A helical protein surface that mixes aromatic rings with charged and polar groups poses a problem of balance: a partner must cover nonpolar area while compensating the polar groups it strips of water. The target here is an ArpU family phage transcriptional regulator from Thomasclavelia, and its partner is a 70-residue, three-helix minibinder. All structures and binding effects are computed, not measured.

Target sequence: MKESKYELKNWKRWKHTVVLLNNTKEQLENKKNDLYIDNNHNQIVKKINNLMEECKQYDQIIFYYQFFIQRLECAINDLLNEEEKICVLIYANDPDNSSKREYSALEKGISRTTYYKILSNACNKLDKVLAPKVNQHSTKEL

Starting binder: SKEEEIEIAFYAYDKILEYMFHRSFDKEEFKEILKEIIKKMEDYKSKSKPSESMIKMLELAKEELKKLEE

In silico complex, binder last:
Amino acid sequence: MKESKYELKNWKRWKHTVVLLNNTKEQLENKKNDLYIDNNHNQIVKKINNLMEECKQYDQIIFYYQFFIQRLECAINDLLNEEEKICVLIYANDPDNSSKREYSALEKGISRTTYYKILSNACNKLDKVLAPKVNQHSTKEL
Amino acid sequence: SKEEEIEIAFYAYDKILEYMFHRSFDKEEFKEILKEIIKKMEDYKSKSKPSESMIKMLELAKEELKKLEE
């Protein structure tokens, strides 16, 4: 799979993941704040320290996803013309459903053949900047 | 230029990505990476009008560095 299509398939998923991680982090902060109210100090200090460390781990993961999203959006906005942006967004919305993509393109006045031509041109432009080698040592999820 | 902006944005991404796949966390190494990419983006901002996306990348890097310096 071309790097641009891999990135575009993950673009919406990364945004959704950031929302979920922020919600999880907020729940951890609420648990930490509830523990400050409790009068049982000895075990509370250990629990608060563990929650703080877990929140820091979520912060780092959120930073990575947000950084990945923003550099992809930079490339999309700087390299692509408006038709190319539309076709890329249609792909990102339904990467595994070509019939749905073709219908969405038609709603925008773009024929099936023209859609695939524009998408191919856009992906070729994006591939010129997106194809850095990723370290193959360990990839948990991308 | 837009080409320069993209080059800087992806330089910063490559540095962060490379660090993310290290086996052991090195807080001082991460801080130096953040300082380096912040400098590159600040230098670009001083001579050009950055995109909204680059402004957000700069803000993200600065906030992360601040957290590490606590």
């Amino acid at each position: 799979m071309k790097e641009s299509k891999y990135e575009l398939k993950n673009w919406k998923r990364w945004k959704h993941t950031v929302v979920l991680l922020n919600n999880t982090k907020e729940q951890l902060e609420n648990k930490k704040n509830d523990l400050y109210i409790d009068n049982n100090h000895n075990q509370i200090v250990k629990k608060i320290n563990n929650l703080m460390e877990e929140c820091k781990q979520y912060d780092q993961i959120i930073f990575y996803y947000q950084f990945f999203i923003q550099r992809l959006e930079c490339a999309i906005n700087d390299l692509l013309n408006e038709e190319e942006k539309i076709c890329v967004l249609i792909y990102a919305n339904d990467p595994d459903n070509s019939s749905k993509r073709e219908y969405s393109a038609l709603e925008k006045g773009i024929s099936r053949t023209t859609y695939y031509k524009i998408l191919s041109n856009a992906c070729n432009k994006l591939d010129k900047v997106l194809a850095p080698k990723v370290n193959q040592h360990s990839t948990k999820e991308l | 230029s837009k080409e320069e902006e993209i080059e800087i944005a992806f330089y910063a991404y490559d540095k962060i990505l490379e660090y993310m796949f290290h086996r052991s966390f090195d807080k001082e190494e991460f801080k130096e990476i953040l300082k380096e990419i912040i400098k590159k983006m600040e230098d670009y901002k001083s001579k050009s009008k950055p995109s909204e996306s680059m402004i957000k990348m700069l803000e993200l890097a600065k906030e992360e560095l601040k957290k590490l310096e606590e």

Initially, the binder's first and third helices lie along the target's Phe63, Phe67, Arg71 and Cys74. Below, residues belong to the binder unless assigned to the target. Each trial modifies the baseline, the best design so far, and only improvements carry forward.

Trial 1 assesses R23L+S53A, whose predicted binding is weaker than the baseline's. Ala53, in the third helix, keeps serine's contact with target Cys74 and adds target Glu73, while loop position 23 stays uninvolved. These contacts do not explain the loss.

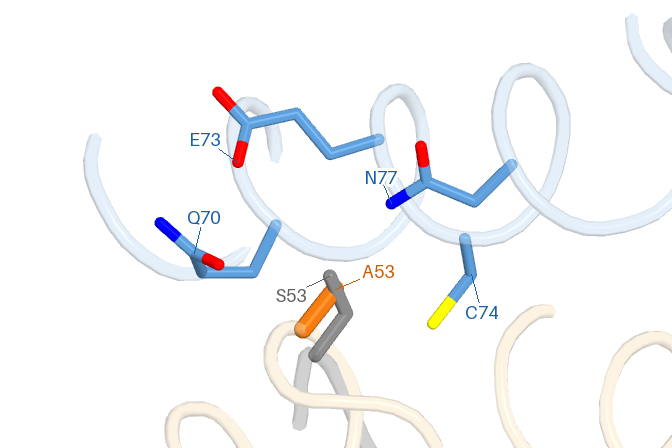
S53A beside target Glu73 and Cys74, with the old side chain gray, the new orange and target residues blue. Here and below, any dashes link polar atoms that lie close in one sampled model; the discussion ignores those that don't recur across predictions.

Carrying L17G+K67Q, the modelled complex of trial 2 appears more stable and becomes the baseline. Glycine gives up leucine's packing against target Phe68 and Val134, and nearby Met20 moves toward target Gln60 and Ile61. In the third helix, glutamine forfeits a salt bridge to target Asp59 but removes a positive charge near target Lys25. Either extra room or reduced repulsion could be responsible.

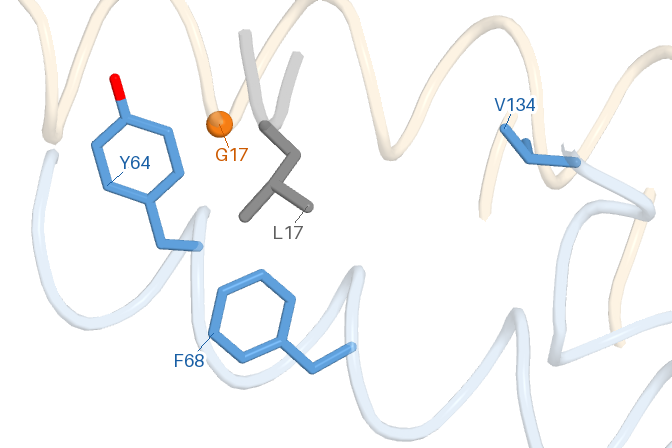
L17G with target Tyr64, Phe68 and Val134.

Trial 3 sets I16L+M20S against the baseline, and predicted binding is far inferior. The original first-helix residues together cover target Gln60, Ile61, Phe63, Tyr64 and Phe67. The variant cannot be placed reliably, so loss of hydrophobic cover is only an inference.

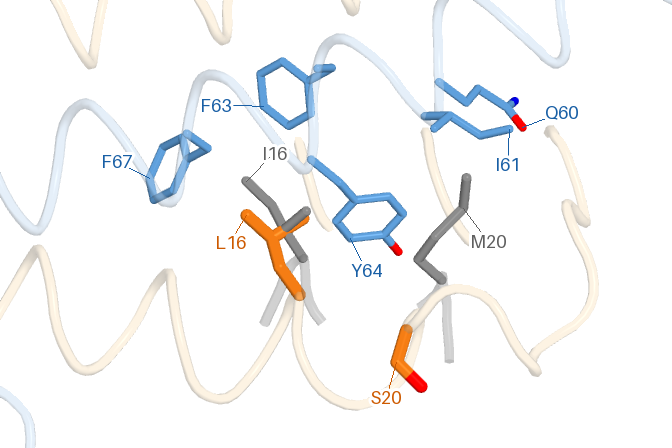
I16L+M20S with target Phe63, Tyr64 and Phe67.

In trial 4, M57L+E64R is predicted to be a stronger binder, and both substitutions are retained. Leu57 only grazes target Gln70, whereas methionine also reaches target Phe67, Arg71 and Cys74. The binder shifts, and Phe10 and Tyr13 take over much of that surface. Arg64 keeps target Phe63 and adds target Gln60; its charge may also suit the neighboring target Asp59 better than glutamate's.

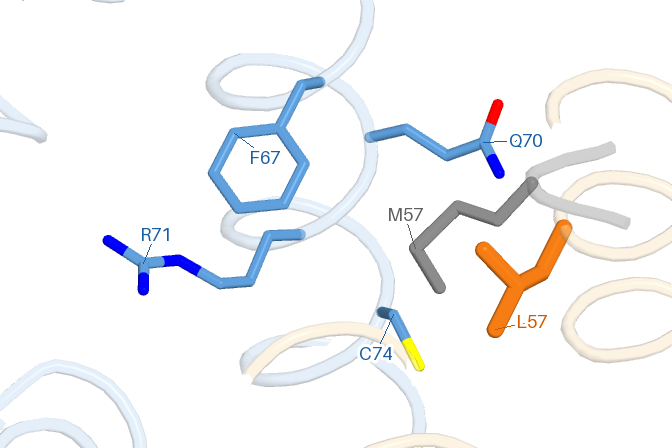
M57L with target Phe67, Gln70, Arg71 and Cys74.

Trial 5 examines K2R+R64H, whose computed binding is much weaker. No dependable placement emerges. Lys2 merely brushes target Asp78, while Arg64 rests against target Gln60 and Phe63, making the shorter, mostly neutral histidine the likelier cause.

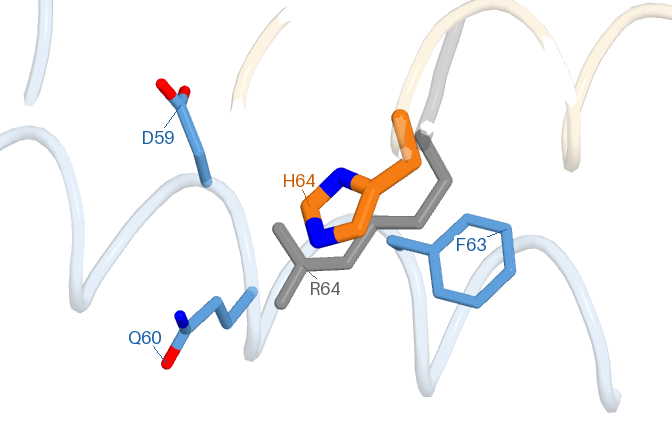
R64H with target Asp59, Gln60 and Phe63.

With F30R+R64K, the predicted complex of trial 6 appears far less stable. Phe30, in the second helix, and Arg64 both meet target Phe63; neither replacement holds a contact. The binder shifts and Met20 leaves target Tyr64 and Phe67, suggesting disruption across the aromatic patch.

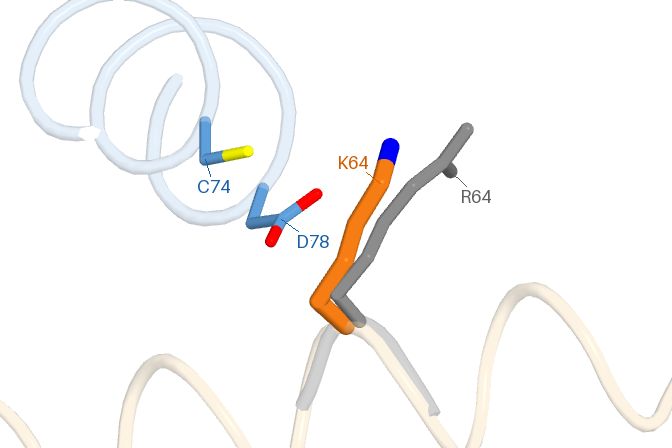
R64K, with the old binder overlaid on the new pose and target Cys74 and Asp78 drawn.

Compared with the baseline in trial 7, I16V+S53H has inferior predicted binding. His53 forms hydrogen bonds to target Gln70 and Asn77 that serine lacks. However, the binder moves, position 16 trades target Phe63 for target Tyr64 and Phe68, and Leu60 also loses target Phe63. The new bonds may not repay the altered packing.

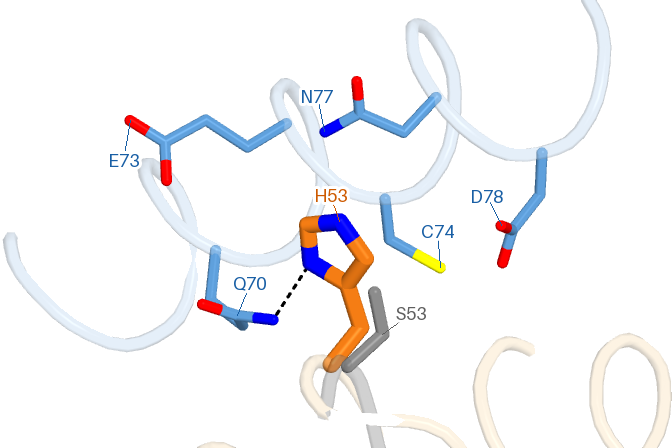
S53H with target Gln70, Cys74 and Asn77.

In trial 8, F30H+R64K is modelled as a much weaker binder. Lys64 keeps target Phe63 but loses target Gln60, His30 makes no lasting contact, and Gln67 leaves target Asp59. A polar ring may be a poor replacement for phenylalanine, although its effect is not isolated.

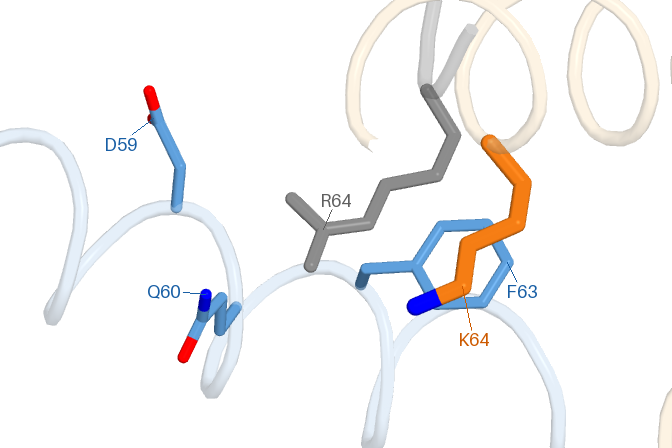
R64K with target Asp59, Gln60 and Phe63.

Trial 9 assesses E5S+D43K, and predicted binding is weaker. Neither original residue engages the target steadily, and of the replacements only Ser5 brushes it, at target Asp78. The binder shifts and Phe10 loses target Cys74 and Ala75, for reasons the local contacts leave unclear.

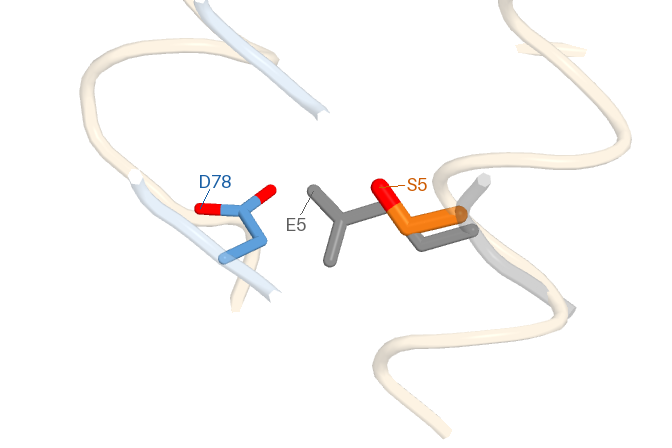
E5S with target Asp78, the old binder overlaid on the new pose.

Bearing D14S+Y19A, the computed complex of trial 10 appears far less stable. Serine removes the salt bridge between Asp14 and target Lys133, while Ala19 skims target Tyr64 where tyrosine has no steady contact. Ile6 and Phe10 lose packing too, so either original residue may help position the first helix.

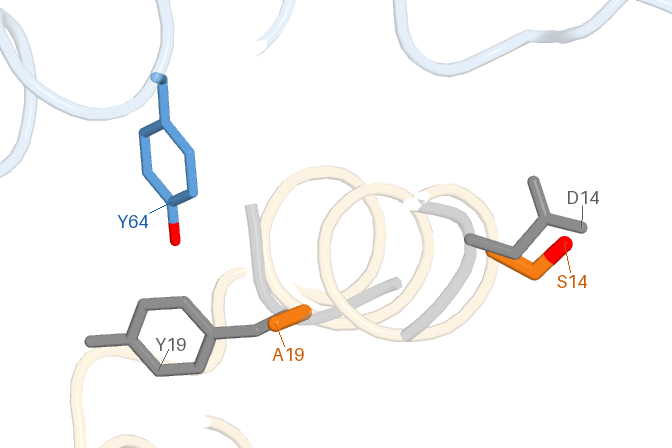
D14S+Y19A with target Tyr64, the old binder overlaid on the new pose.

Trial 11 sets R64K+Q67V against the baseline, and modelled binding is far inferior. Lys64 still meets target Phe63 and hydrogen-bonds to target Gln60, but Val67 loses glutamine's contact with target Asp59. Short, branched valine plausibly suits neither that carboxylate nor the binder's helix.

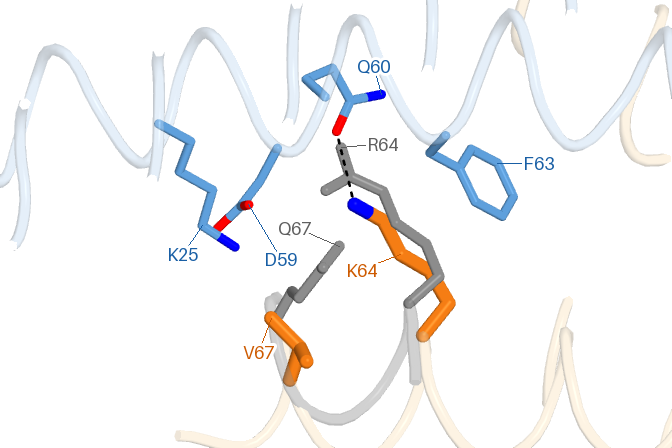
R64K+Q67V with target Lys25, Asp59, Gln60 and Phe63.

In trial 12, A9K+Y13F is a stronger predicted binder and becomes the baseline. Lys9 forms a salt bridge with target Asp78, where alanine offers no contact. Phe13 preserves tyrosine's packing against target Phe67, Gln70, Arg71 and Cys74 without a hydroxyl to accommodate. The third helix also gains a salt bridge from Lys56 to target Glu73, and hydrogen bonds from the Leu57 backbone to target Gln70 and from Gln67 to target Asp59. Either substitution, or both, may drive the gain.

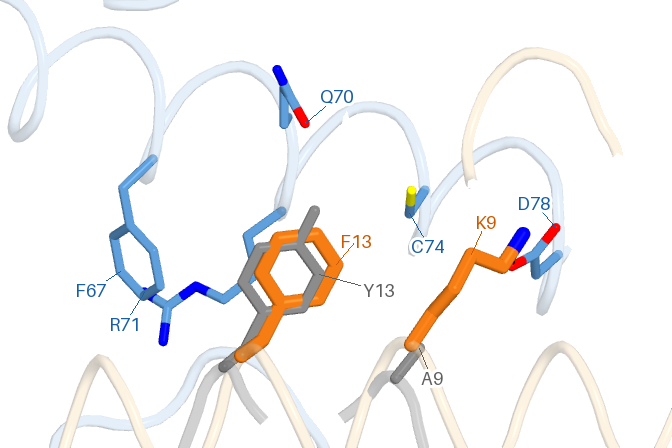
A9K+Y13F with target Phe67, Arg71, Cys74 and Asp78.

Trial 13 examines F21L+R23P, whose predicted binding is on par with the baseline's. Leucine relinquishes phenylalanine's contacts with target Phe68 and Ser138, while Met20 gains target Phe63, perhaps in compensation. Position 23 remains outside the interface.

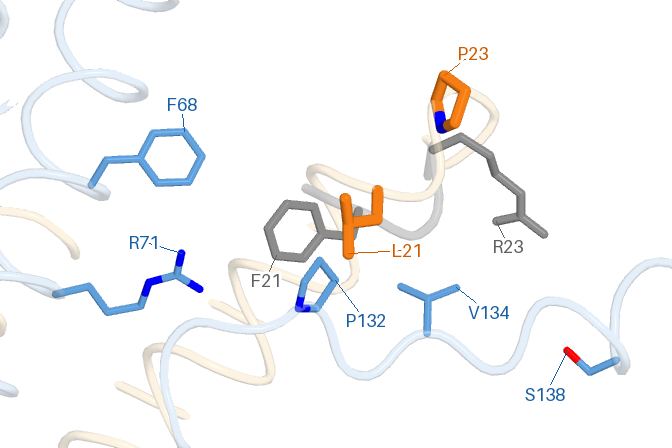
F21L+R23P with target Phe68, Pro132 and Ser138.

Carrying F13Y+F21Y, the modelled complex of trial 14 appears less stable. Both tyrosines gain hydrogen bonds, Tyr13 to the backbone of target Gln70 and Tyr21 to target Arg71. Yet the third-helix polar links acquired in trial 12 disappear. That loss, or the cost of dehydrating hydroxyls, may outweigh the new bonds.

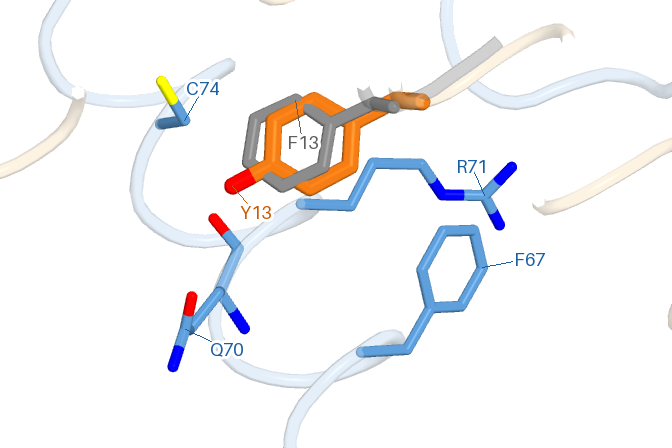
F13Y with target Phe67, Gln70, Arg71 and Cys74.

Set against the baseline in trial 15, K56R+E70D has indistinguishable predicted binding. Arginine exchanges lysine's salt bridge to target Glu73 for glancing contacts, suggesting that this bridge is dispensable. Either acid at the binder's terminus only brushes target Lys56.

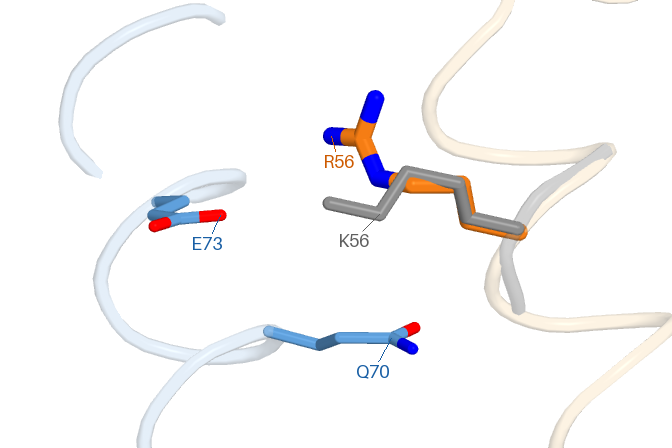
K56R with target Gln70 and Glu73.

In trial 16, F10W+M20K is expected to be a much weaker binder. Phe10 fits against target Cys74, Ala75 and Val129, and Met20 against target Tyr64, Phe67 and Phe68. Both replacements lose these contacts, and the binder sits differently altogether. Excess bulk at the first site or charge at the second could explain this.

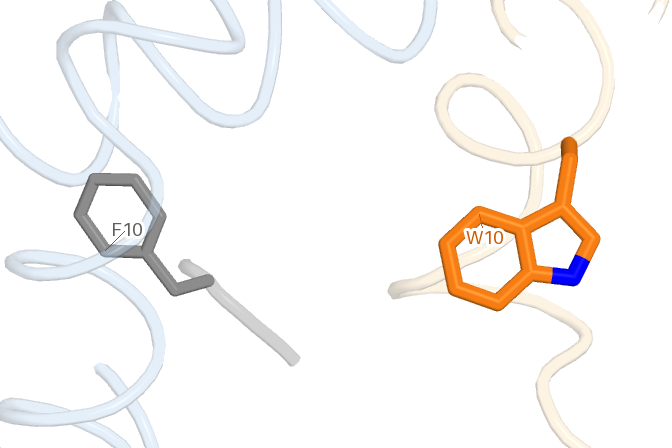
F10W, the old binder overlaid on the new pose, with no target residue near enough to draw.

Trial 17 assesses R64K+E70F, and computed binding is about equal to the baseline's. Lys64 retains target Phe63 but not target Gln60, Gln67 loses its hydrogen bond, and position 70 remains marginal. Lysine is thus tolerated here, so the earlier losses involving R64K may reflect its companion substitutions or the older baseline.

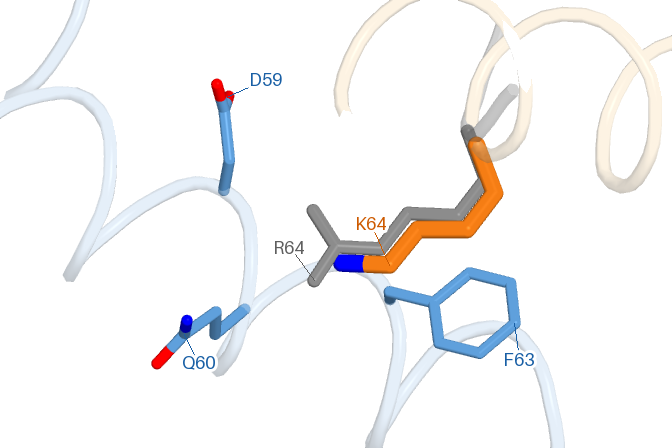
R64K with target Asp59, Gln60 and Phe63.

With E5A+F21L, the predicted complex of trial 18 appears about as stable as the baseline. Position 5 has no steady contact either way. Leucine again surrenders the contacts of Phe21 while Met20 gains target Phe63, reinforcing the inference that this binder ring is optional.

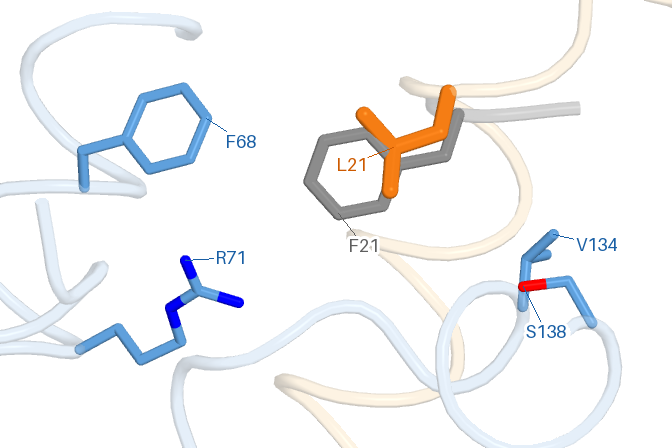
F21L with target Phe68 and Ser138.

Trial 19 compares L57A+L60E with the baseline, and predicted binding is far inferior. Leu60 lies against target Phe63, Gln66 and Gln70, whereas glutamate holds none of them. Position 57 loses its backbone hydrogen bond, and Ile16 leaves target Phe63 as the binder shifts. Charge on a packing surface is a plausible cause, though alanine may also loosen the helical bundle.

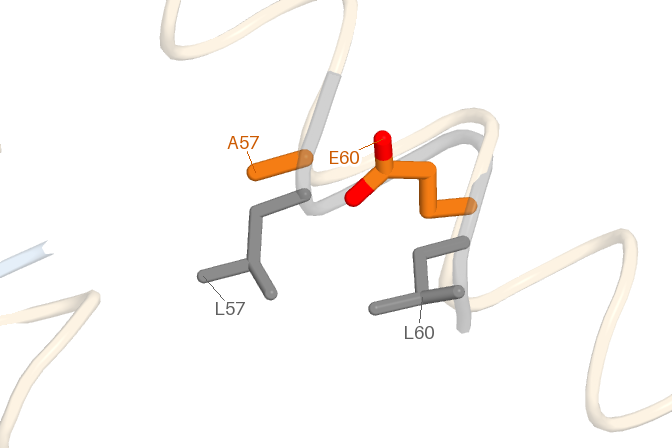
L57A+L60E, the old binder overlaid on the new pose, with no target residue near enough to draw.

The best design is that of trial 12, combining L17G+K67Q, M57L+E64R and A9K+Y13F. Its interface is modelled with confidence, and its predicted binding far exceeds the starting binder's.

Final binder: SKEEEIEIKFYAFDKIGEYMFHRSFDKEEFKEILKEIIKKMEDYKSKSKPSESMIKLLELAKERLKQLEE

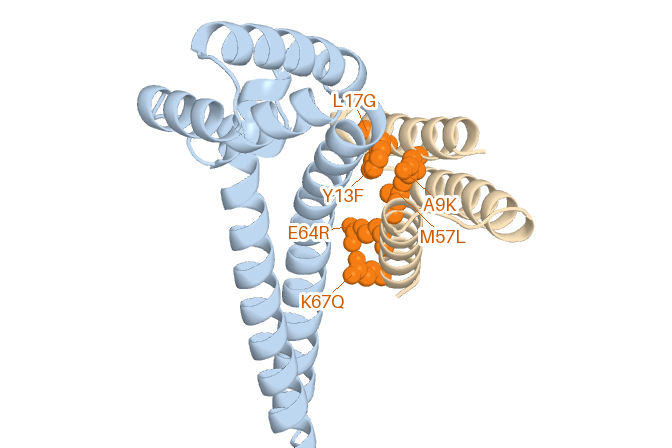
The final complex, with the target pale blue, the binder pale orange and substituted side chains as orange spheres.

The predictions favor a hydrophobic center with flexible polar residues at its ends. Phenylalanines at positions 10 and 13 cover the surface around target Cys74, while Ile16 and Met20 supply nonpolar chains to the target's aromatic patch. Phe30, Leu60 and a long basic residue at 64 converge on target Phe63. At the edges, the favored design pairs Lys9 with target Asp78 and Gln67 with target Asp59. It also retains Asp14, Gly17 and Leu57, although paired substitutions leave individual contributions uncertain.

Positions 21, 56 and 70 appear tolerant of change. The predictions disfavor variants that put charged or polar groups at 20, 30 or 60, enlarge the ring at 10, reshape Ile16, or gain hydrogen bonds at the expense of established contacts.